# Substitutions in a minibinder against Nnr

The binder covers a stretch of exposed beta strand on its target, along with neighboring loops and helices that mix hydrophobic and charged side chains. The target is the YjeF C-terminal domain of the bifunctional NAD(P)H-hydrate repair enzyme Nnr from Thermanaerovibrio acidaminovorans.

Target sequence: GYEDLSHMRLPMWPGQNKSHRGMVAVLGGSGMFGGAPFLSAMGALCGGAGWVVCGVPSQWAPTYGHLVPESMVLPLPSDGRGDLTSEAWDVIASSYGDRIRCLVLGPGMGRGEGASSLVRRVLSSWDGPLVLDADGLRILADTGLPREARCSLWITPHEGEAACLLGTSSRWVVENRRDAAEALASRFGGVVLKGRNSVVMRGEALSVVCAGHPNLSVPGSGDVLAGIIGASIARMGDVEEAVCLAVILHGVAGERLASSGRADGILAREIAHQAALVLGGL

Starting binder, 70 residues: GSERERRHARYLAQVARALRSGGRDPSDIVIESADGGVNVARLRIAGTTYSVLIEVLDDEVIYIRLEEER

Predicted starting complex, target first:
């Protein structure tokens, strides 16, 4: 009971042996940021997904496709710039649509017309859980949520992306994180407002993840987190608890790295590896 | 004992700190601890009372869930 709060269990690890681990599909990448979706793939694998398909522009698949050999790489239709186009959805849906338990969209994809068209197509066509991050969030801010959207959406903005989505300043978001998260959840469904004391919200209950460390502020950390969220959803189902667990794993990973002497200068892949160790210790 | 009470006070202080770091006025957060110890506490923010569920790992509060009480 209350007398010894140190014995309180993590609220969301009831389902780790419940079923198959599930498939996560990651869609993203562009010429400049071809590695980003593979950081998400690594996060998903380390978060315990059974299978990961990384869908990337066909032009860049030979260049980046070996970064995470444990993932399956699906070359997808791209335009002359090497950016994904809406036809990518036809390929991934026909190849893996009935197996995907969670889709991760946005890491490194750019914001050109093809990428924008793909995000809108996925929002209106996919009817499962969707983690939308990075350039996908900027596109969402520009185009809005389609009226016919069928997916179960989780947005994962940092303060700048949240400001963009809300049409306000980053400063306002920093100063009003609860109100910002509430507004985002009301408009988009599920939200992870990243930052110190990340806010997770879908519906009326408010969750705050206090775990974390400044060493998590490195390139690719968010890509890894998006993958871990995808894996948690794939394994546990599309529930707030799955998302909270992923954010906890990511945050505690930073703390554990800091405790072992890595308070700075870590790589995003190390966060993924450490999150797997945290998960295994649960 | 007083050691258990000090631990509970520390956790509740961590909760208050985490909730305030989001830009809330500290005077808006009043913590009501249930006498006799439960894993759920009550707190008041701007006149609204919340039930709070706390998760601890490595003797640190890592997760807080708030639900409004009516």
């Amino acid at each position: 009971g209350y007398e010894d709060l140190s014995h309180m269990r993590l609220p969301m690890w009831p389902g780790q042996n419940k079923s198959h681990r599930g498939m996560v599909a990651v869609l993203g990448g562009s010429g400049m940021f071809g590695g980003a979706p593979f950081l998400s793939a690594m996060g998903a694998l380390c978060g315990g997904a059974g299978w990961v398909v990384c869908g990337v522009p066909s032009q860049w698949a030979p260049t980046y496709g070996h970064l995470v050999p444990e993932s399956m790489v699906l070359p997808l239709p791209s335009d002359g710039r090497g950016d994904l186009t809406s036809e990518a959805w036809d390929v991934i849906a026909s190849s893996y649509g009935d197996r995907i338990r969670c889709l991760v969209l946005g890491p490194g994809m750019g914001r050109g017309e093809g990428a924008s068209s793909l995000v809108r197509r996925v929002l209106s066509s996919w009817d499962g859980p969707l983690v939308l991050d990075a350039d996908g969030l900027r596109i969402l801010a520009d185009t809005g949520l389609p009226r016919e959207a069928r997916c179960s959406l989780w947005i994962t903005p940092h303060e700048g992306e949240a400001a963009c989505l809300l049409g306000t300043s980053s400063r306002w978001v920093v100063e009003n994180r609860r109100d910002a998260a509430e507004a985002l959840a009301s408009r988009f469904g599920g939200v992870v407002l990243k930052g110190r004391n990340s806010v997770v919200m879908r519906g009326e209950a408010l969750s705050v993840v206090c775990a974390g460390h400044p060493n998590l502020s490195v390139p690719g950390s968010g890509d890894v987190l998006a993958g871990i969220i995808g894996a948690s959803i794939a394994r546990m189902g599309d529930v707030e608890e799955a998302v909270c667990l992923a954010v906890i794993l990511h945050g505690v990973a930073g703390e554990r790295l800091a405790s072992s002497g890595r308070a700075d200068g870590i790589l995003a892949r190390e966060i993924a590896h450490q999150a797997a160790l945290v998960l295994g210790g649960l | 004992g007083s050691e258990r009470e000090r631990r509970h006070a520390r956790y509740l202080a961590q909760v208050a700190r985490a909730l305030r770091s989001g830009g809330r006025d500290p005077s808006d957060i009043v913590i009501e601890s249930a006498d006799g110890g439960v894993n759920v506490a009550r707190l008041r923010i701007a006149g609204t009372t919340y039930s709070v569920l706390i998760e601890v790992l490595d003797d640190e509060v890592i997760y807080i869930r708030l639900e409004e009480e009516r």

All structures and binding effects here come from computation, not measurement.

The binder's fourth strand pairs with the target through backbone hydrogen bonds, running from binder I62, I64 and L66 to target A211, C210, V208 and L206. Each mutant is compared with its parent, the best design so far.

## L19W

Problem: L19, in the binder's helix, only grazes target R178 and V208. What does L19W do to affinity?

Solution: It reduces predicted affinity, so leucine stays. Tryptophan rests against target R178, but the binder shifts, perhaps to accommodate the larger ring.

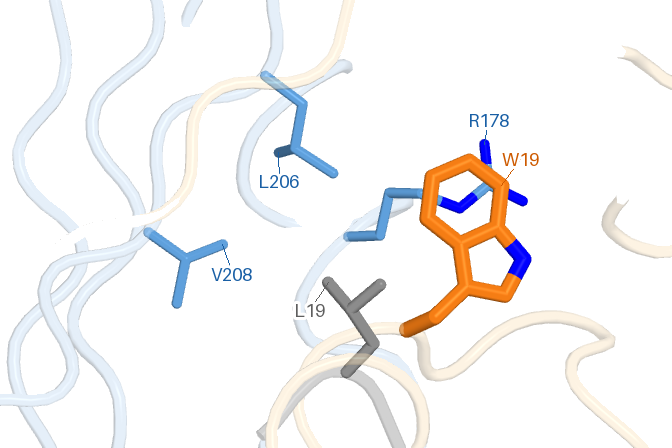
L19W beside target R178, L206 and V208, with the old side chain gray, the new one orange and target residues blue. Throughout, dashed lines are the polar contacts of just the one model drawn; the discussion ignores those that don't recur across predictions.

## G37N

Problem: Binder loop residue G37 has no stable target contact. Which binds more tightly, the G37N mutant or the parent?

Solution: The mutant is predicted to, and becomes the parent. Asparagine makes no lasting contact either. Elsewhere, binder S51 meets target L5, while binder S21 loses its hydrogen bond to target N197. Replacing flexible glycine may steady the loop.

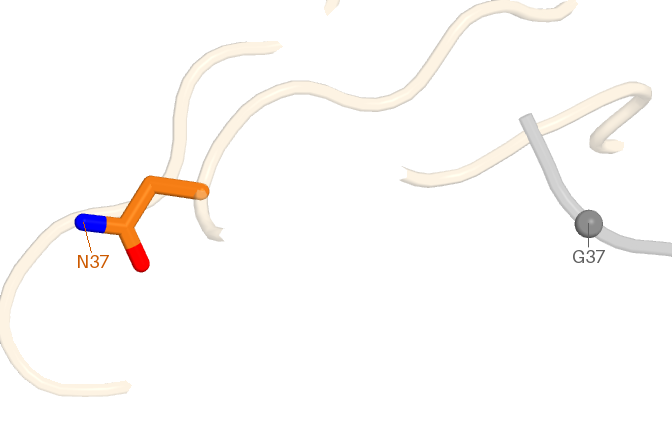
G37N, with the old binder laid onto the new pose and no target residue close enough to draw.

## R24L

Problem: Binder loop residue R24 forms a salt bridge with target D179 and lies near the like charge of target R178. Does R24L improve or worsen binding?

Solution: It improves predicted binding and is kept. Leucine lies against target R178, binder S21 regains its bond to target N197, and binder G22 gains a backbone hydrogen bond with target R177. Relief from repulsion, plus the new packing, probably outweighs the lost salt bridge.

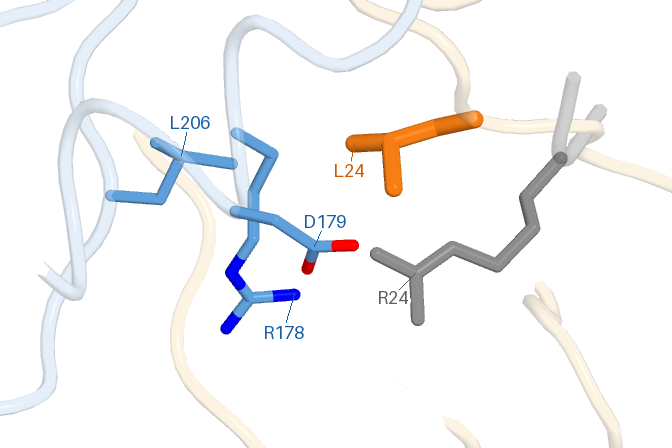
R24L with target R178, D179 and L206.

## N39L

Problem: N39, on the binder's second strand, makes no consistent contact with the target. Would N39L make the binder better?

Solution: Probably, yes: modelled binding improves, and leucine is carried forward. It has no regular target partner either, so the contacts leave this gain unexplained.

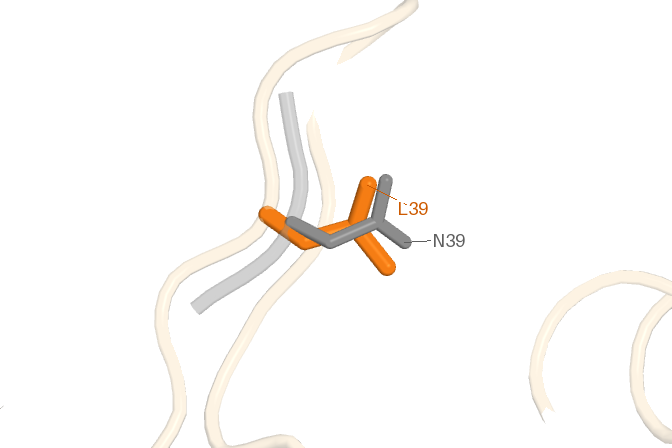
N39L, with no target residue near enough to show.

## L57H

Problem: L57, on the binder's third strand, sits against target V252. Is L57H predicted to improve on the parent?

Solution: No, it is a step backward, and leucine remains. Histidine still touches V252 and adds a hydrogen bond to target R256. A polar ring may suit this hydrophobic spot too poorly for that bond to compensate.

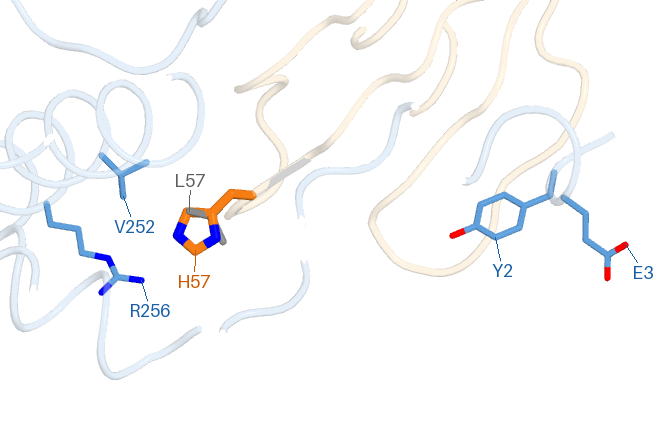
L57H among target Y2, E3, V252 and R256.

## G22D

Problem: In the current parent, G22 of the binder's helix shares a backbone hydrogen bond with target R178. After G22D, does the binder hold on more or less avidly?

Solution: Apparently neither; computed binding looks unchanged, and the parent stands. Aspartate packs and forms a salt bridge with target R177, and hydrogen bonds to target N197. The cost of stripping water from its charge may cancel those gains.

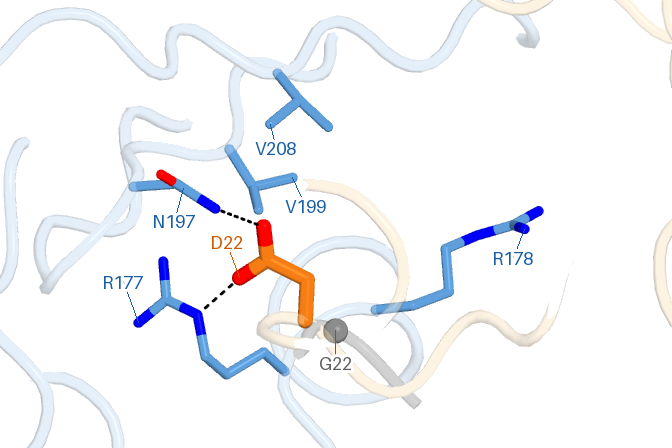
G22D with target R177, R178, N197, V199 and V208.

## L66V

Problem: L66, on the binder's fourth strand, meets target L206 through both backbone and side chain. What does L66V do to affinity?

Solution: It leaves predicted affinity about where it was, and is not adopted. Valine keeps the backbone hydrogen bond but loses the packing, suggesting that a smaller hydrophobic residue suffices.

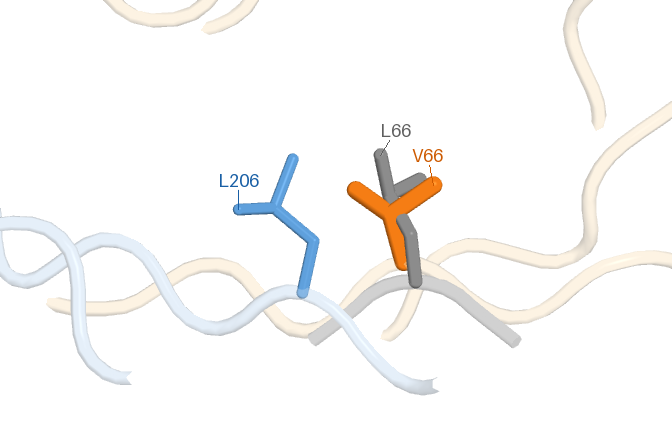
L66V next to target L206.

## N37R

Problem: Binder loop residue N37 has no steady partner on the target. Comparing N37R with the parent, which binds more tightly?

Solution: Neither; they look equivalent in the predictions, so asparagine stays. Arginine also finds no lasting contact, consistent with the earlier gain coming from the removal of glycine.

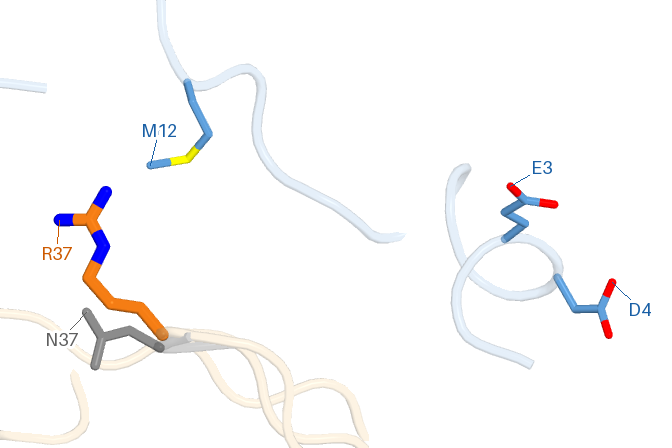
N37R with target E3, D4 and M12.

## L66K

Problem: Binder L66 pairs its backbone with target L206 and leans on that residue's side chain. Does L66K improve or worsen binding?

Solution: It greatly worsens predicted binding and is dropped. The backbone bond survives, but the packing goes. Binder R65 also switches its salt bridge from target E240 to E241, and binder E67 leaves target A205. Valine loses the L206 packing without penalty, so the likelier culprit is a charge beside a hydrophobic surface.

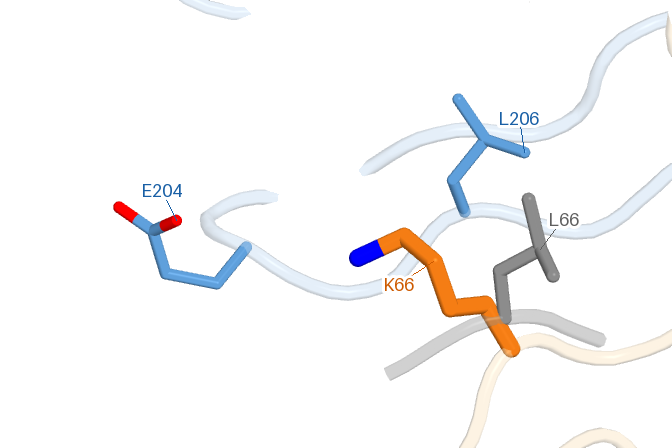
L66K beside target E204 and L206.

## E67S

Problem: E67, on the binder's fourth strand, rests on target A205. Would E67S make the binder better?

Solution: Probably not; modelled binding looks unchanged, and glutamate is retained. Serine only brushes A205, which suggests that this contact contributes little.

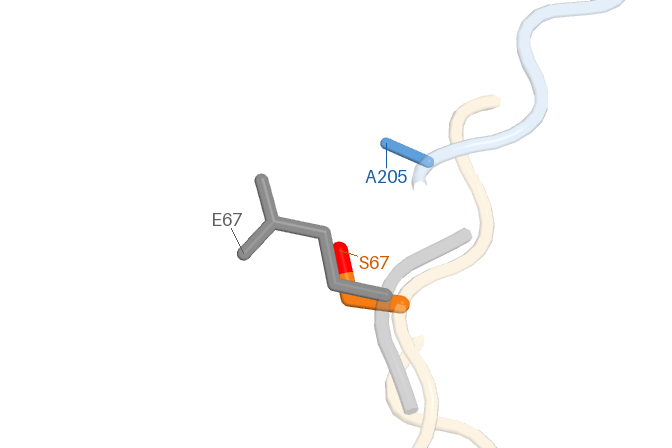
E67S with target A205.

## G22V

Problem: G22 in the binder's helix contacts target R178 through a backbone hydrogen bond. Is G22V predicted to be an improvement on the parent?

Solution: Yes, and this mutant becomes the parent. Valine preserves the bond and nestles against target R177, V199 and V208, while binder Y63 gains contact with target M8. Unlike aspartate, valine seems to fill this largely nonpolar space without the cost of burying a charge.

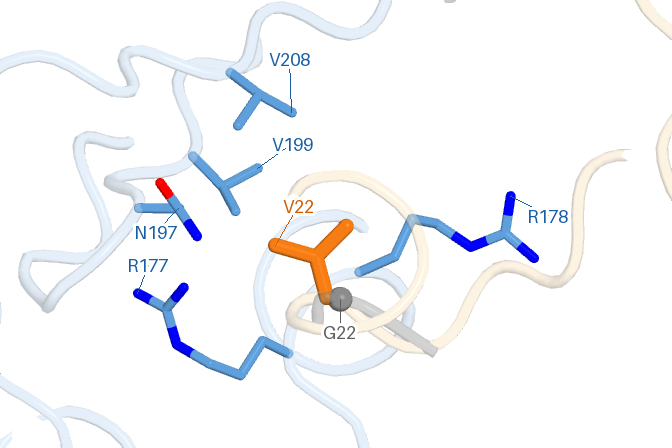
G22V with target R177, R178, N197, V199 and V208.

## N37H

Problem: In this parent, binder loop residue N37 touches target D4. After N37H, is binding more or less avid?

Solution: Apparently neither; predicted binding is about the same, and the parent stands. Histidine makes no stable target contact, so touching D4 appears dispensable.

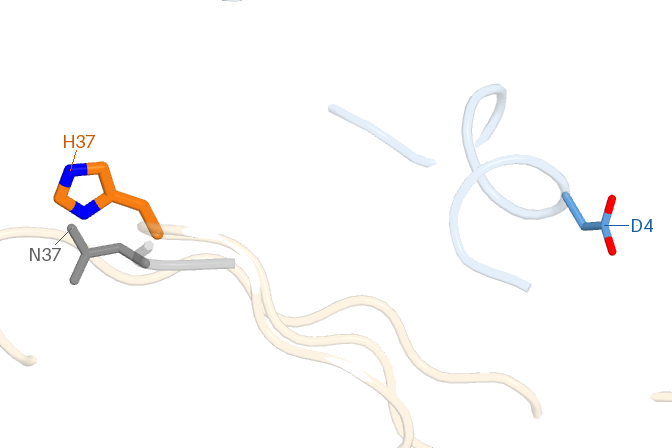
N37H with target D4.

## L57M

Problem: L57, on the binder's third strand, now contacts both L5 and V252 of the target. What does L57M do to affinity?

Solution: It leaves computed affinity roughly alone, so leucine stays. Methionine holds V252 but not L5, and binder Y63 loses target M8. Set beside histidine, this suggests that hydrophobic character matters more here than exact shape.

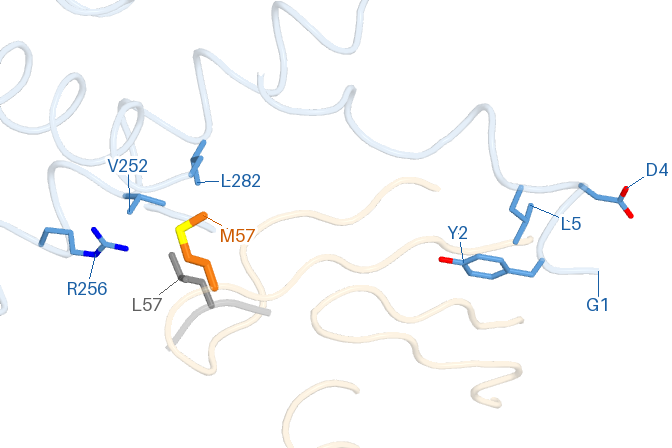
L57M amid target residues including L5, V252 and R256.

## R65V

Problem: R65, on the binder's fourth strand, hydrogen bonds to target S207 and forms a salt bridge with target E240. Which binds more tightly, R65V or the parent?

Solution: Neither is predicted to have the edge, and arginine remains. Valine settles against target M8 as the binder shifts. Binder Y63 loses target S207, and binder I62 loses its backbone bond to target A211. New packing may compensate, with binder V40 on target Y2 and binder L53 on target L5 and R9.

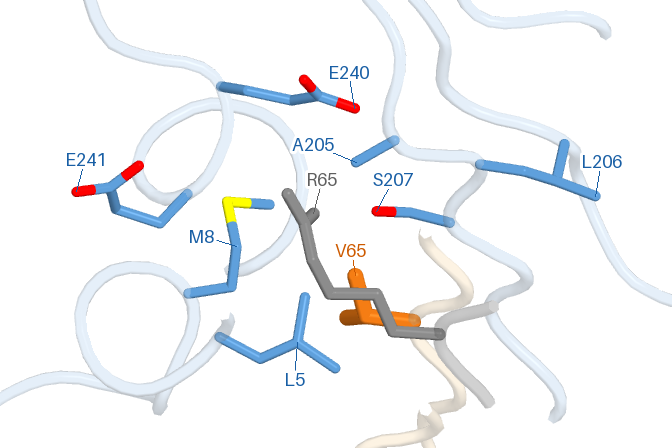
R65V amid target residues including M8, S207 and E240.

## G37N, R24L, N39L and G22V together

The best design carries these four substitutions. It is predicted to bind far better than the start, with a confidently modelled interface.

Final sequence: GSERERRHARYLAQVARALRSVGLDPSDIVIESADGNVLVARLRIAGTTYSVLIEVLDDEVIYIRLEEER

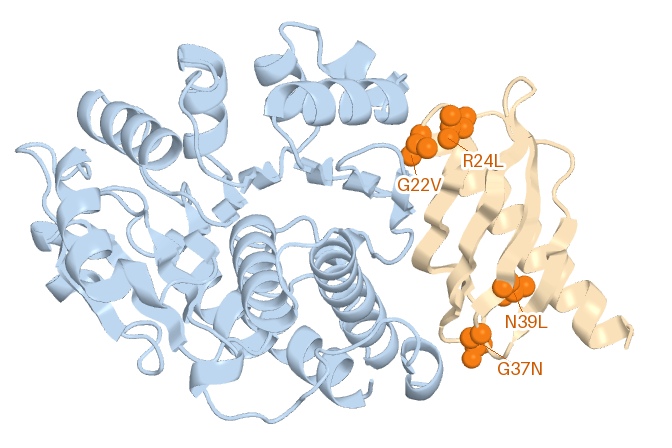
The final complex, with the target pale blue, the binder pale orange and the side chains that differ from the start as orange spheres.

## What this target wants

The predictions favor a binder strand that pairs with the target backbone through positions 62, 64 and 66. Alongside it, binder Y63 lies across target M8, S207, V209, C244 and I248, and binder D58 forms a salt bridge with target R256. Of these binder positions only 66 is varied: it accepts leucine or valine, but lysine carries a large penalty.

Nonpolar side chains are also favored around the strand: valine at binder position 22 against target V199 and V208, leucine at 24 beside target R178, and leucine or methionine at 57 against target V252. With little direct contact, binder position 37 does better with asparagine, arginine or histidine than with glycine, and 39 prefers leucine to asparagine. Positions 65 and 67 each tolerate the one replacement tried.

Besides lysine at 66, the predictions argue against tryptophan at binder position 19, arginine at 24 and histidine at 57. On this surface, an extra hydrogen bond or salt bridge does not by itself raise expected affinity.